# Side-chain replacements in an antibody Fv against a VRR-NUC domain-containing protein

Target, a VRR-NUC domain-containing protein: MREKQVEQALVKAVKARGGICPKFVSPGLSGVPDRLVLMPNRKMGFVEVKAPGKKPRALQLYRMKQLTDLGFKCFVLDEVEQIPALIEKIGGGDV

Starting Fv, numbered sequentially along its heavy (H:) and light (L:) chains: VH: QVQLVQSGAEVKKPGASVKVSCKASGYTFTDYNMHWVRQAPGQGLEWMGYINPKTGKTSYHQNFKDRVTMTRDTSISTAYMELSRLRSDDTAVYYCARSEPYEFSVKDLDIWGQGTTVTVSS VL: DIVMSQSPSSLSASVGDRVTITCKSSQSIYLDVFLKYALAWYQQKPGKSPKLLIYWAKYRASGVPDRFSGSGSGTDFTLTISSLQPEDFATYYCQQSLTGSTFGQGTKLEIK

The two are predicted to dock like this:
């Protein structure tokens, strides 16, 4: 399965659960995650999409660390089967 | 060709120190963490700690925290592990091995040095 | 420390056999950011450095034959060799890398 197929599956699953999944583009800050997942009740996460088994580059890991240090959720998604768990972790638990 | 080449075998007396070097080539030295793992004769693998060569930051296993120092020289792409107050049960092969620099956790060790035999005998 | 318990400690098998080695962690080793288990398998032949076989519990490292596979979930993990070859004589180690690093005690695989 290719990265594009994993990304398309993410977008579809997020929409099906009442969210939106726009591309995250930051011309002034390289290495940011590919996508935002925005869910009801102000739940959100950053998602880096990869082909199965592929690891993020060093700069991408550094950016995800910066975001998680600020309290944001970040995920690396490389398999379609992980999408339900990812969405649950973004929208899981409470208010 | 990605490669880690370690310094040669050492024979030490109890109470001495040993410093093992690990020279990296074929990749950007500061982009990967460097780990040290030892193996006593006939025994399994024992993780000692790692260094982030970009920052110099280290993390040591509690069993070695008081005796180990990990350093590097980025100008020659070389990592060092120094173990002090040696005793006979420190006799082992000492390996360097690299991993991705995951700020979240230690990762898999994809490239290993050839090992350095350290013998501590009274 | 997270304790990694391997079994068996040794086994004998014939060329062509299916071999299974297990590894149990004393607690969860799930990496939330990667949605993966922080579990690797290594092969070590006598007198040689260890070689990475499997990372994230199930992904083969580059150049590793497809007869090697990893599986598992929760705290229970398995390395399988589907058809044992003569060059597969080695000691196999699992490793957790969630907090620090811990190796299992090793499993020595011998040919009958």
């Amino acid at each position: 399965m290719r990265e594009k197929q994993v990304e398309q599956a993410l977008v579809k699953a997020v929409k099906a659960r009442g969210g939106i999944c726009p591309k995250f583009v930051s011309p002034g800050l390289s290495g940011v995650p590919d996508r935002l997942v925005l869910m009801p009740n102000r739940k959100m996460g950053f998602v880096e999409v990869k082909a199965p088994g592929k690891k993020p580059r060093a700069l991408q890991l550094y950016r995800m660390k910066q975001l998680t240090d600020l309290g944001f959720k970040c995920f690396v998604l490389d398999e379609v089967e992980q999408i339900p768990a990812l969405i649950e972790k973004i929208g899981g638990g409470d208010v | 060709q990605v490669q880690l080449v370690q310094s040669g075998a050492e024979v030490k007396k109890p109470g001495a120190s040993v410093k093992v070097s690990c020279k990296a080539s074929g990749y950007t030295f500061t982009d990967y963490n460097m780990h040290w793992v030892r193996q006593a004769p006939g025994q399994g693998l024992e993780w000692m700690g790692y260094i982030n060569p970009k920052t110099g930051k280290t993390s040591y296993h509690q069993n070695f925290k008081d005796r180990v120092t990990m350093t590097r020289d980025t100008s020659i792409s070389t990592a060092y592990m120094e173990l002090s107050r040696l005793r006979s049960d420190d006799t082992a092969v000492y390996y360097c091995a690299r991993s991705e620099p995951y700020e979240f956790s230690v990762k898999d060790l994809d490239i290993w040095g050839q090992g350095t035999t350290v013998t501590v005998s009274s | 420390d997270i304790v990694m318990s391997q079994s068996p400690s040794s086994l004998s098998a014939s060329v062509g056999d299916r071999v299974t080695i297990t590894c149990k962690s004393s607690q969860s080793i799930y990496l939330d950011v990667f949605l993966k288990y922080a579990l690797a398998w290594y092969q070590q032949k006598p007198g040689k450095s260890p070689k990475l076989l499997i990372y994230w519990a199930k992904y083969r490292a580059s150049g590793v034959p497809d007869r090697f596979s990893g599986s598992g979930s929760g705290t229970d993990f398995t390395l399988t060799i589907s058809s044992l070859q003569p060059e597969d004589f080695a000691t196999y180690y699992c490793q957790q890398s969630l907090t620090g690093s811990t190796f299992g005690q090793g499993t020595k695989l011998e040919i009958k």

All structures and binding effects described here were predicted by computation, and none was measured.

## Candidate 1: H:aspartate 108 to glutamate, L:valine 33 to isoleucine, L:tryptophan 56 to glutamate

These replacements were examined together, and predicted binding was essentially unaffected. H:Glu108 lost the aspartate's salt bridge to the target's Lys55 (target residues carry no prefix). L:Glu56 formed its own bridge to that lysine, giving up the tryptophan's packing against Gly53 and Lys55. L:Ile33 kept the main-chain hydrogen bond to Val76 and also reached Met64 and Cys74. Gains and losses may have cancelled, and the starting design remained the baseline.

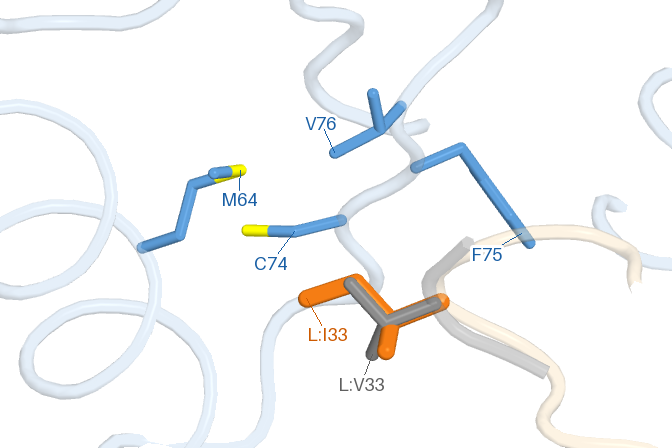
L:valine 33 to isoleucine, with the old side chain gray, the new one orange, and target residues Met64, Cys74, Phe75 and Val76 blue. In every panel, a dashed line is a polar contact in that particular model; the text goes by what most predictions agree on, which may be fewer bonds.

## Candidate 2: L:aspartate 32 to phenylalanine

In this variant, predicted recognition of the target was poorer. L:Asp32, in CDR-L1, had formed a salt bridge with Lys89. The ring merely lay against that lysine, and L:Leu35 lost its own contact with it. Nonpolar packing was apparently a poor substitute for the charge pair, so the aspartate stayed.

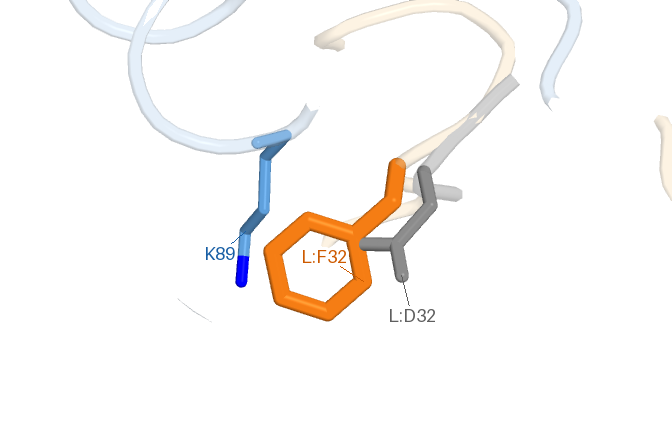
L:aspartate 32 to phenylalanine, beside Lys89.

## Candidate 3: H:proline 101 to tyrosine

With this replacement applied, binding was expected to persist about unchanged. Proline and tyrosine alike only grazed Leu61 from this CDR-H3 position, so the larger ring found no new partner. The baseline stood.

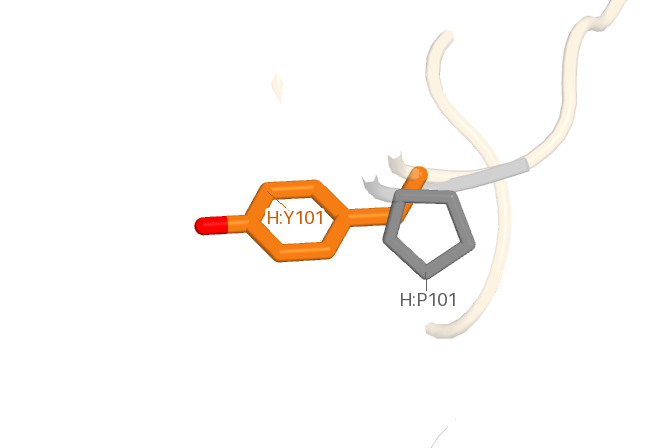
H:proline 101 to tyrosine, with no target residue close enough to draw.

## Candidate 4: H:phenylalanine 104 to tyrosine, H:serine 105 to tyrosine, L:isoleucine 29 to valine

The binding prediction for this set was a loss, and it was dropped. H:Phe104 had rested on Met64, Lys65 and Thr68 along a target helix. Tyrosine contacted only Lys65, adding a hydrogen bond to its backbone. The other two positions made no stable contact before or after. Lost helix packing was a plausible cause, though the replacements were not separated.

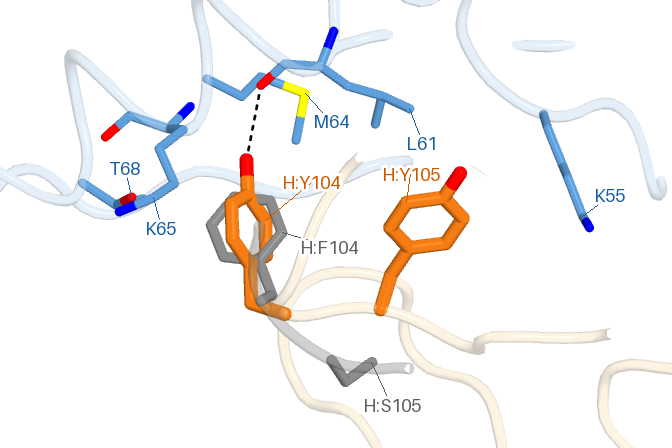
H:phenylalanine 104 and H:serine 105, each to tyrosine, near Lys55, Leu61, Met64, Lys65 and Thr68.

## Candidate 5: L:leucine 35 to tryptophan

Here a bulkier CDR-L1 residue was examined, and modelled binding was diminished. L:Leu35 had nestled among Phe75, Gln82, Leu86 and Lys89, its backbone hydrogen-bonded to Gln82. Tryptophan kept those neighbours and added Ala85, but both that bond and the one from L:Lys36 to Gln82 disappeared. The indole probably nudged the loop out of register. Leucine was retained.

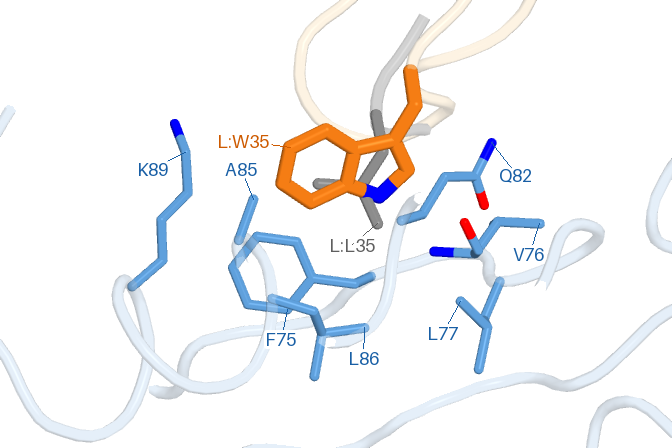
L:leucine 35 to tryptophan, among Phe75, Gln82, Ala85, Leu86 and Lys89.

## Candidate 6: L:phenylalanine 34 to leucine

In this variant, predicted recognition was intact. The CDR-L1 ring had spanned Pro56, Leu61 and Val76, whereas leucine reached only Val76, and L:Lys36 again lost its bond to Gln82. The contacts did not explain why this was tolerated. The baseline kept phenylalanine.

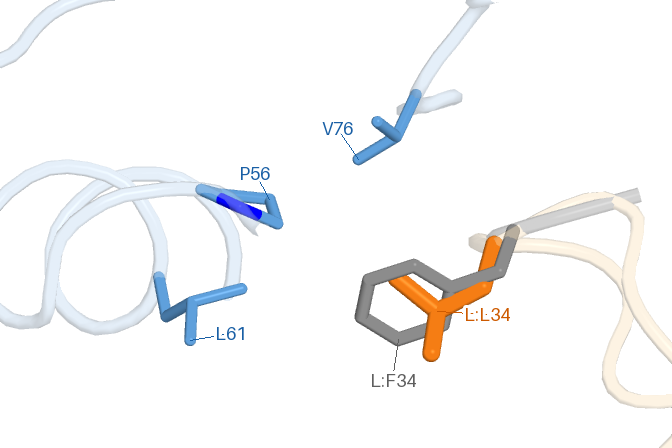
L:phenylalanine 34 to leucine, facing Pro56, Leu61 and Val76.

## Candidate 7: H:asparagine 33 to aspartate, H:glutamate 100 to histidine, H:tyrosine 102 to glycine

With all three applied, binding was expected to strengthen, and this became the baseline. H:His100 lay against Lys55 as the glutamate had, while H:Gly102 gave up the tyrosine's contact with Leu61. In CDR-H1, neither residue at position 33 engaged the target, but H:Asp31 now met Ala58. Glycine may have let the loops settle differently, and aspartate may have suited the lysine-rich surface, but no single replacement could be credited.

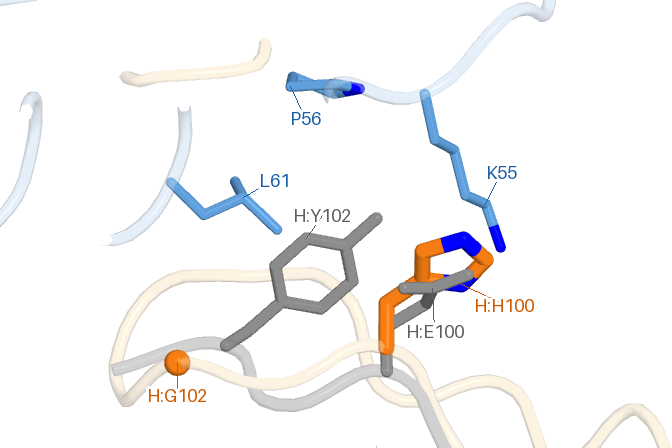
H:tyrosine 102 to glycine and H:glutamate 100 to histidine, near Lys55, Pro56 and Leu61.

## Candidate 8: H:proline 101 to isoleucine

The binding prediction here was no real change. In the new baseline, H:Pro101 touched both Ala58 and Leu61, and isoleucine kept only Ala58. Another nonpolar side chain seemed adequate but offered no advantage, so proline stayed.

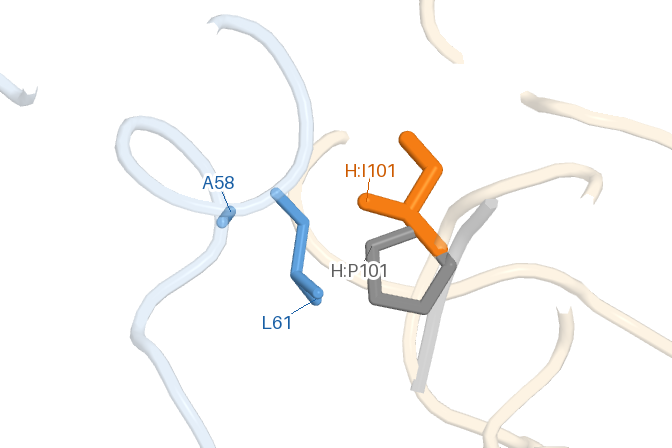
H:proline 101 to isoleucine, beside Ala58 and Leu61.

## Candidate 9: H:aspartate 108 to glutamine

Here a neutral amide was examined in CDR-H3, and predicted binding was greatly diminished. The salt bridge to Lys55 became an ordinary hydrogen bond, with no other contact changing. This suggested that Lys55 needed a negative partner, which would also fit candidate 1, where L:Glu56 took over the bridge. The aspartate was kept.

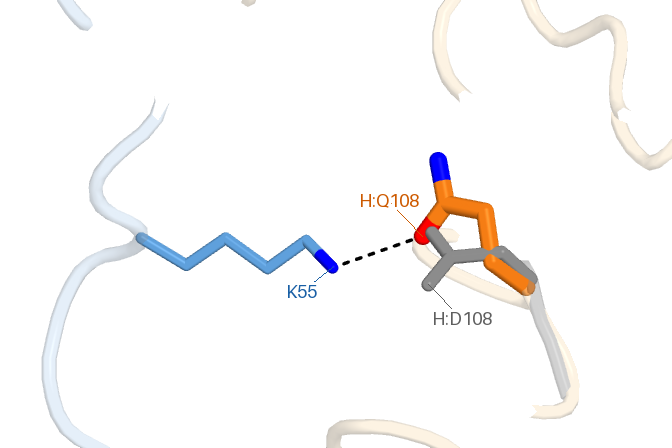
H:aspartate 108 to glutamine, beside Lys55.

## Candidate 10: H:phenylalanine 104 to leucine, H:serine 105 to tyrosine, L:tyrosine 55 to phenylalanine

In this variant, modelled recognition was poorer, and the baseline held. H:Leu104 preserved the contacts with Met64 and Lys65 and added Thr68, while H:Tyr105 only brushed Lys55. In the framework, L:Phe55 still lay against Lys55 but lost the tyrosine's hydrogen bond to the Gly53 backbone. The missing hydroxyl or the added bulk could have been responsible, though this candidate alone could not clear any of the three.

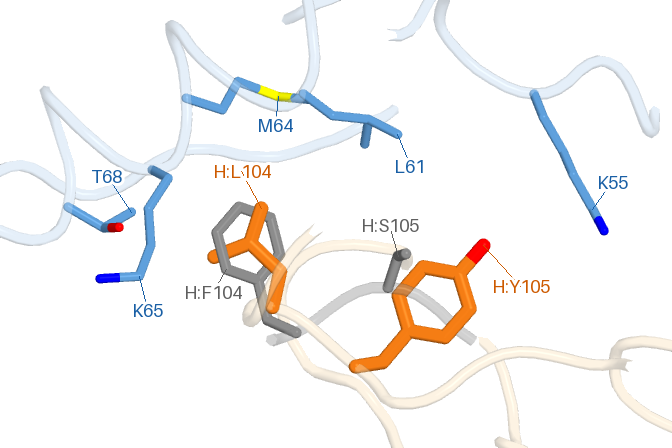
H:phenylalanine 104 to leucine and H:serine 105 to tyrosine, near Lys55, Met64, Lys65 and Thr68.

## Candidate 11: H:phenylalanine 104 to leucine

When this replacement was applied alone, binding was expected to strengthen, and it entered the baseline. Leucine covered Met64 and Lys65 as the ring had. Elsewhere, H:Asn52 gained a hydrogen bond to Tyr62 and H:Lys54 settled against the same residue, although L:Phe34 lost Leu61. The smaller side chain perhaps let the heavy chain sit closer to the helix. By inference, candidate 10 had suffered from one or both of its other replacements.

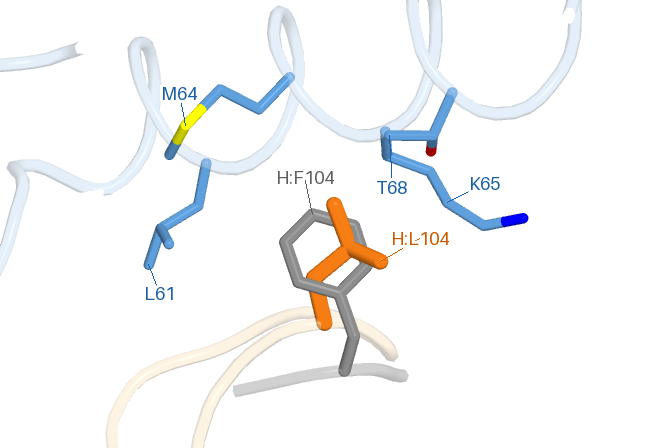
H:phenylalanine 104 to leucine, facing Leu61, Met64, Lys65 and Thr68.

## Candidate 12: H:aspartate 33 to glycine, H:proline 101 to serine, L:isoleucine 29 to valine

The computed verdict on this set was a loss of binding, and none of it was kept. H:Ser101 held Leu61 but lost Ala58, and the other two positions stayed out of steady contact. New interactions, including a hydrogen bond from H:His100 to the Pro56 backbone, came alongside loss of the Tyr62 contacts and the salt bridge between H:Glu103 and Lys65. Glycine and serine may have loosened the heavy-chain loops.

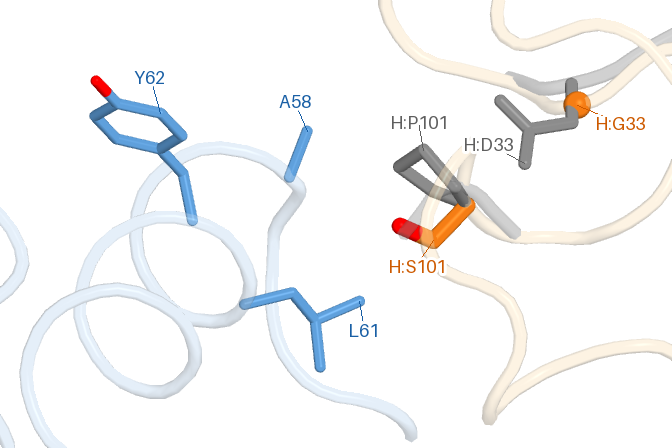
H:proline 101 to serine and H:aspartate 33 to glycine, near Ala58, Leu61 and Tyr62.

## Candidate 13: L:valine 33 to phenylalanine

Here an aromatic residue was examined beside the target's strand, and predicted binding was diminished. L:Phe33 preserved the main-chain bond to Val76 and added packing against Met64, Cys74 and Val76. However, H:Leu104 traded Met64 for Thr68, and the Tyr62 contacts vanished. The ring appeared to compete with the heavy chain for Met64. Valine stayed.

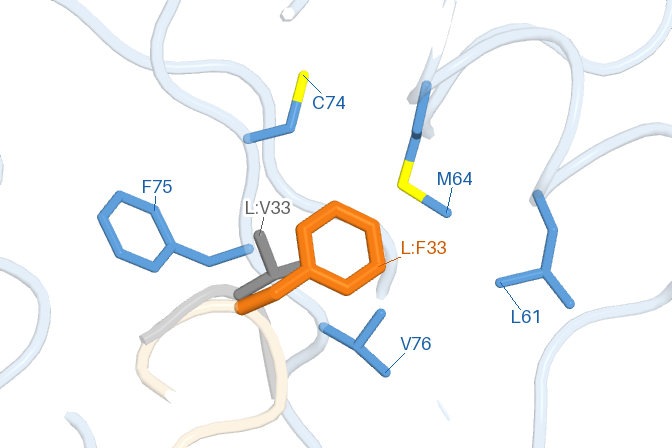
L:valine 33 to phenylalanine, among Leu61, Met64, Cys74, Phe75 and Val76.

## Candidate 14: L:leucine 31 to asparagine

In this variant, predicted recognition was better, and it became the baseline. Neither residue made a stable target contact. Nearby, L:Phe34 regained Leu61, and L:Asp32 lost its packing against Lys89 while keeping the salt bridge. An indirect effect on the shape of CDR-L1 was possible, but the contacts gave no clear explanation.

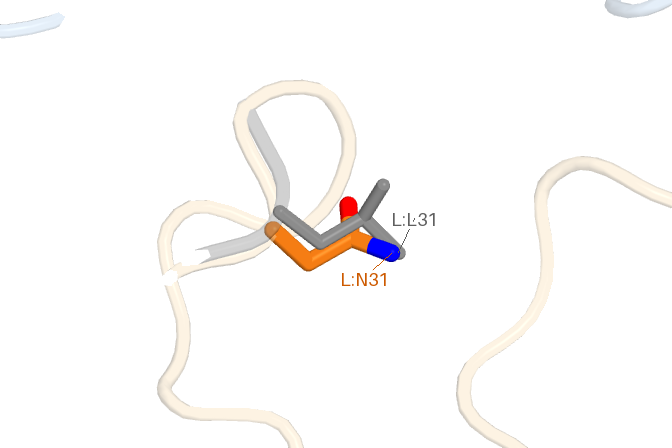
L:leucine 31 to asparagine, with no target residue close enough to draw.

## Candidate 15: H:glutamate 103 to glutamine, L:phenylalanine 34 to leucine, L:leucine 35 to asparagine

With these applied, binding was expected to weaken sharply, so the baseline stood. H:Gln103 still touched Lys65 but could not form the salt bridge, and L:Leu34 fell short of Leu61. L:Asn35 gained hydrogen bonds to Lys89 and the Val76 backbone while abandoning Phe75 and Leu86. The new polar bonds apparently could not repay the combined loss of charge pairing and hydrophobic burial.

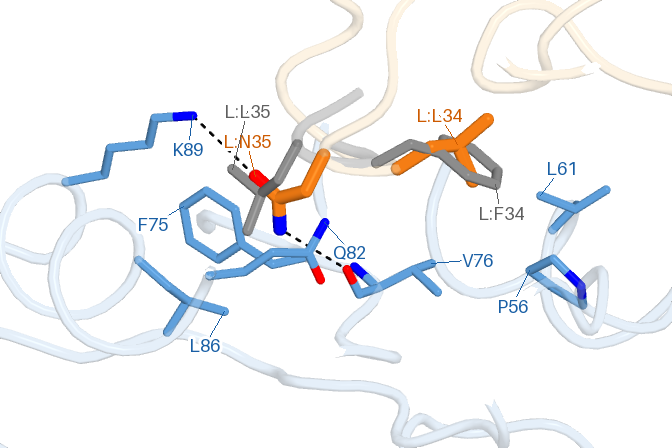
L:leucine 35 to asparagine and L:phenylalanine 34 to leucine, near Leu61, Phe75, Val76, Leu86 and Lys89.

## Candidate 16: H:leucine 104 to tyrosine, L:tyrosine 30 to histidine, L:leucine 35 to glutamine

The binding prediction for this set was a large loss, and it was dropped. H:Tyr104 exchanged Met64 for Thr68, while L:His30, like the tyrosine before it, only skimmed Lys89. L:Gln35 bonded to the Val76 backbone but lost Phe75 and Lys89, and L:Lys36 lost its bond to Gln82. The forfeited nonpolar contacts echoed candidates 4 and 15, though the blame could not be apportioned.

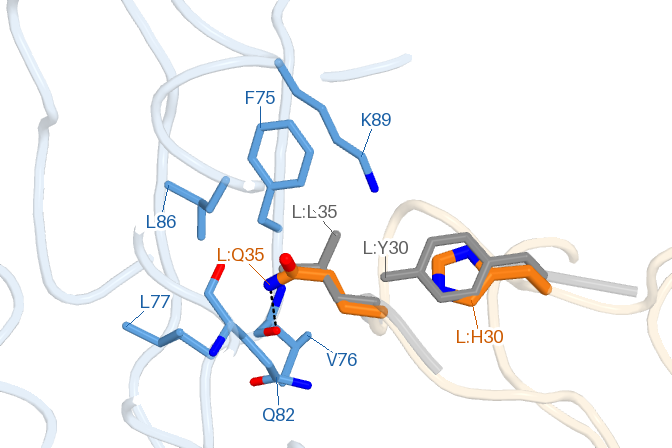
L:leucine 35 to glutamine and L:tyrosine 30 to histidine, near Phe75, Val76, Gln82, Leu86 and Lys89.

## Candidate 17: L:phenylalanine 34 to leucine

This replacement was examined again on the current baseline, and modelled binding was diminished. Leucine held Pro56 and Val76 but missed Leu61. Since the same change had been neutral in candidate 6, the value of the ring's longer reach seemed to depend on the surrounding loops. Phenylalanine was retained.

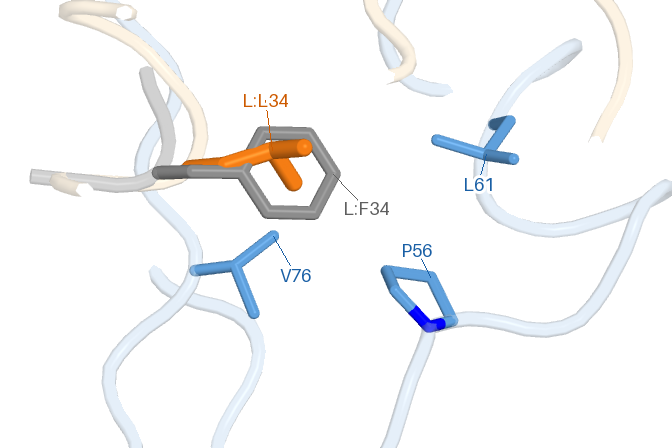
L:phenylalanine 34 to leucine, beside Pro56, Leu61 and Val76.

## Candidate 18: H:serine 105 to lysine

In this variant, predicted recognition was far poorer, and serine stayed. H:Ser105 had by now come to rest against Leu61, whereas lysine found no stable contact. A long cationic side chain probably fitted badly beside a target surface bearing Lys55 and Lys65, though the lost contact alone hardly explained so large a drop.

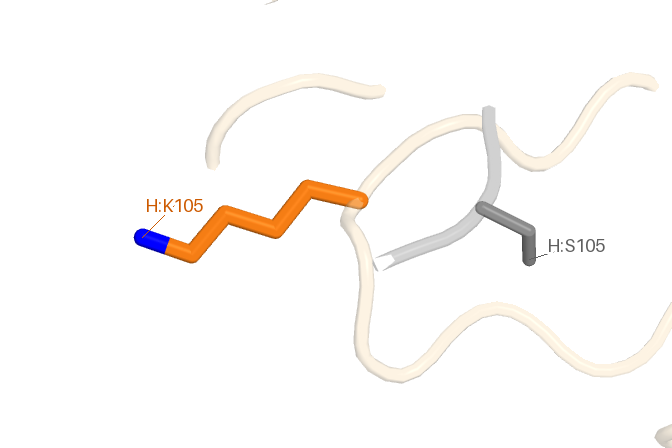
H:serine 105 to lysine, with the old binder laid onto the new pose and no target residue close enough to draw.

## The final design

The best design was candidate 14, predicted to bind far better than the start, with a confidently modelled interface. It carried H:asparagine 33 to aspartate, H:glutamate 100 to histidine, H:tyrosine 102 to glycine, H:phenylalanine 104 to leucine and L:leucine 31 to asparagine.

Final sequence: VH: QVQLVQSGAEVKKPGASVKVSCKASGYTFTDYDMHWVRQAPGQGLEWMGYINPKTGKTSYHQNFKDRVTMTRDTSISTAYMELSRLRSDDTAVYYCARSHPGELSVKDLDIWGQGTTVTVSS VL: DIVMSQSPSSLSASVGDRVTITCKSSQSIYNDVFLKYALAWYQQKPGKSPKLLIYWAKYRASGVPDRFSGSGSGTDFTLTISSLQPEDFATYYCQQSLTGSTFGQGTKLEIK

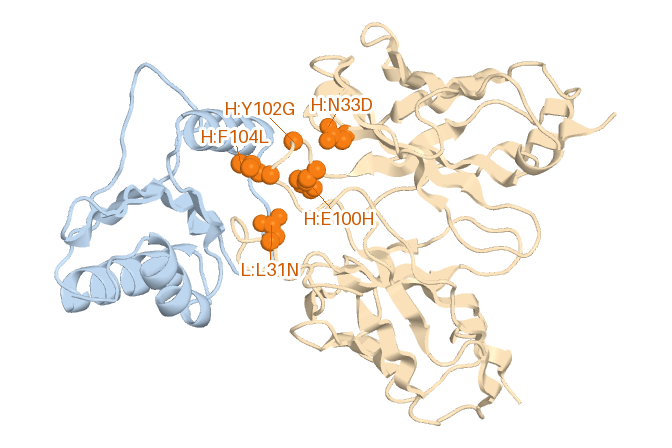
The final complex, with the target pale blue, the binder pale orange and side chains that differ from the start as orange spheres.

## What this target wants from a binder

The predictions favored acidic partners for the target's lysines: H:Asp108 for Lys55 above all, L:Asp32 for Lys89 and, on less direct evidence, H:Glu103 for Lys65. They also favored nonpolar side chains of matched size, with L:Leu35 against Phe75 and Leu86, L:Phe34 across Pro56, Leu61 and Val76, and H:Leu104 against Met64 and Lys65. Compact residues suited H:Ser105 and L:Val33, whose backbone paired with Val76. Around these, L:Lys36 held Asp78 and Gln82, while L:Tyr55, L:Trp56 and L:Tyr59 lined the loop bearing Gly53 and Lys55.

The predictions disfavored neutralizing those acids, lysine in place of H:Ser105, and large rings in place of L:Val33 or L:Leu35. Polar amides at L:35 and tyrosine at H:104 or H:105 also fared poorly, though only ever tried alongside other replacements. Extra contacts at a replaced residue were a poor guide, since the predicted gains came with subtler shifts elsewhere in the loops that left the main charge pairs and hydrophobic anchors in place.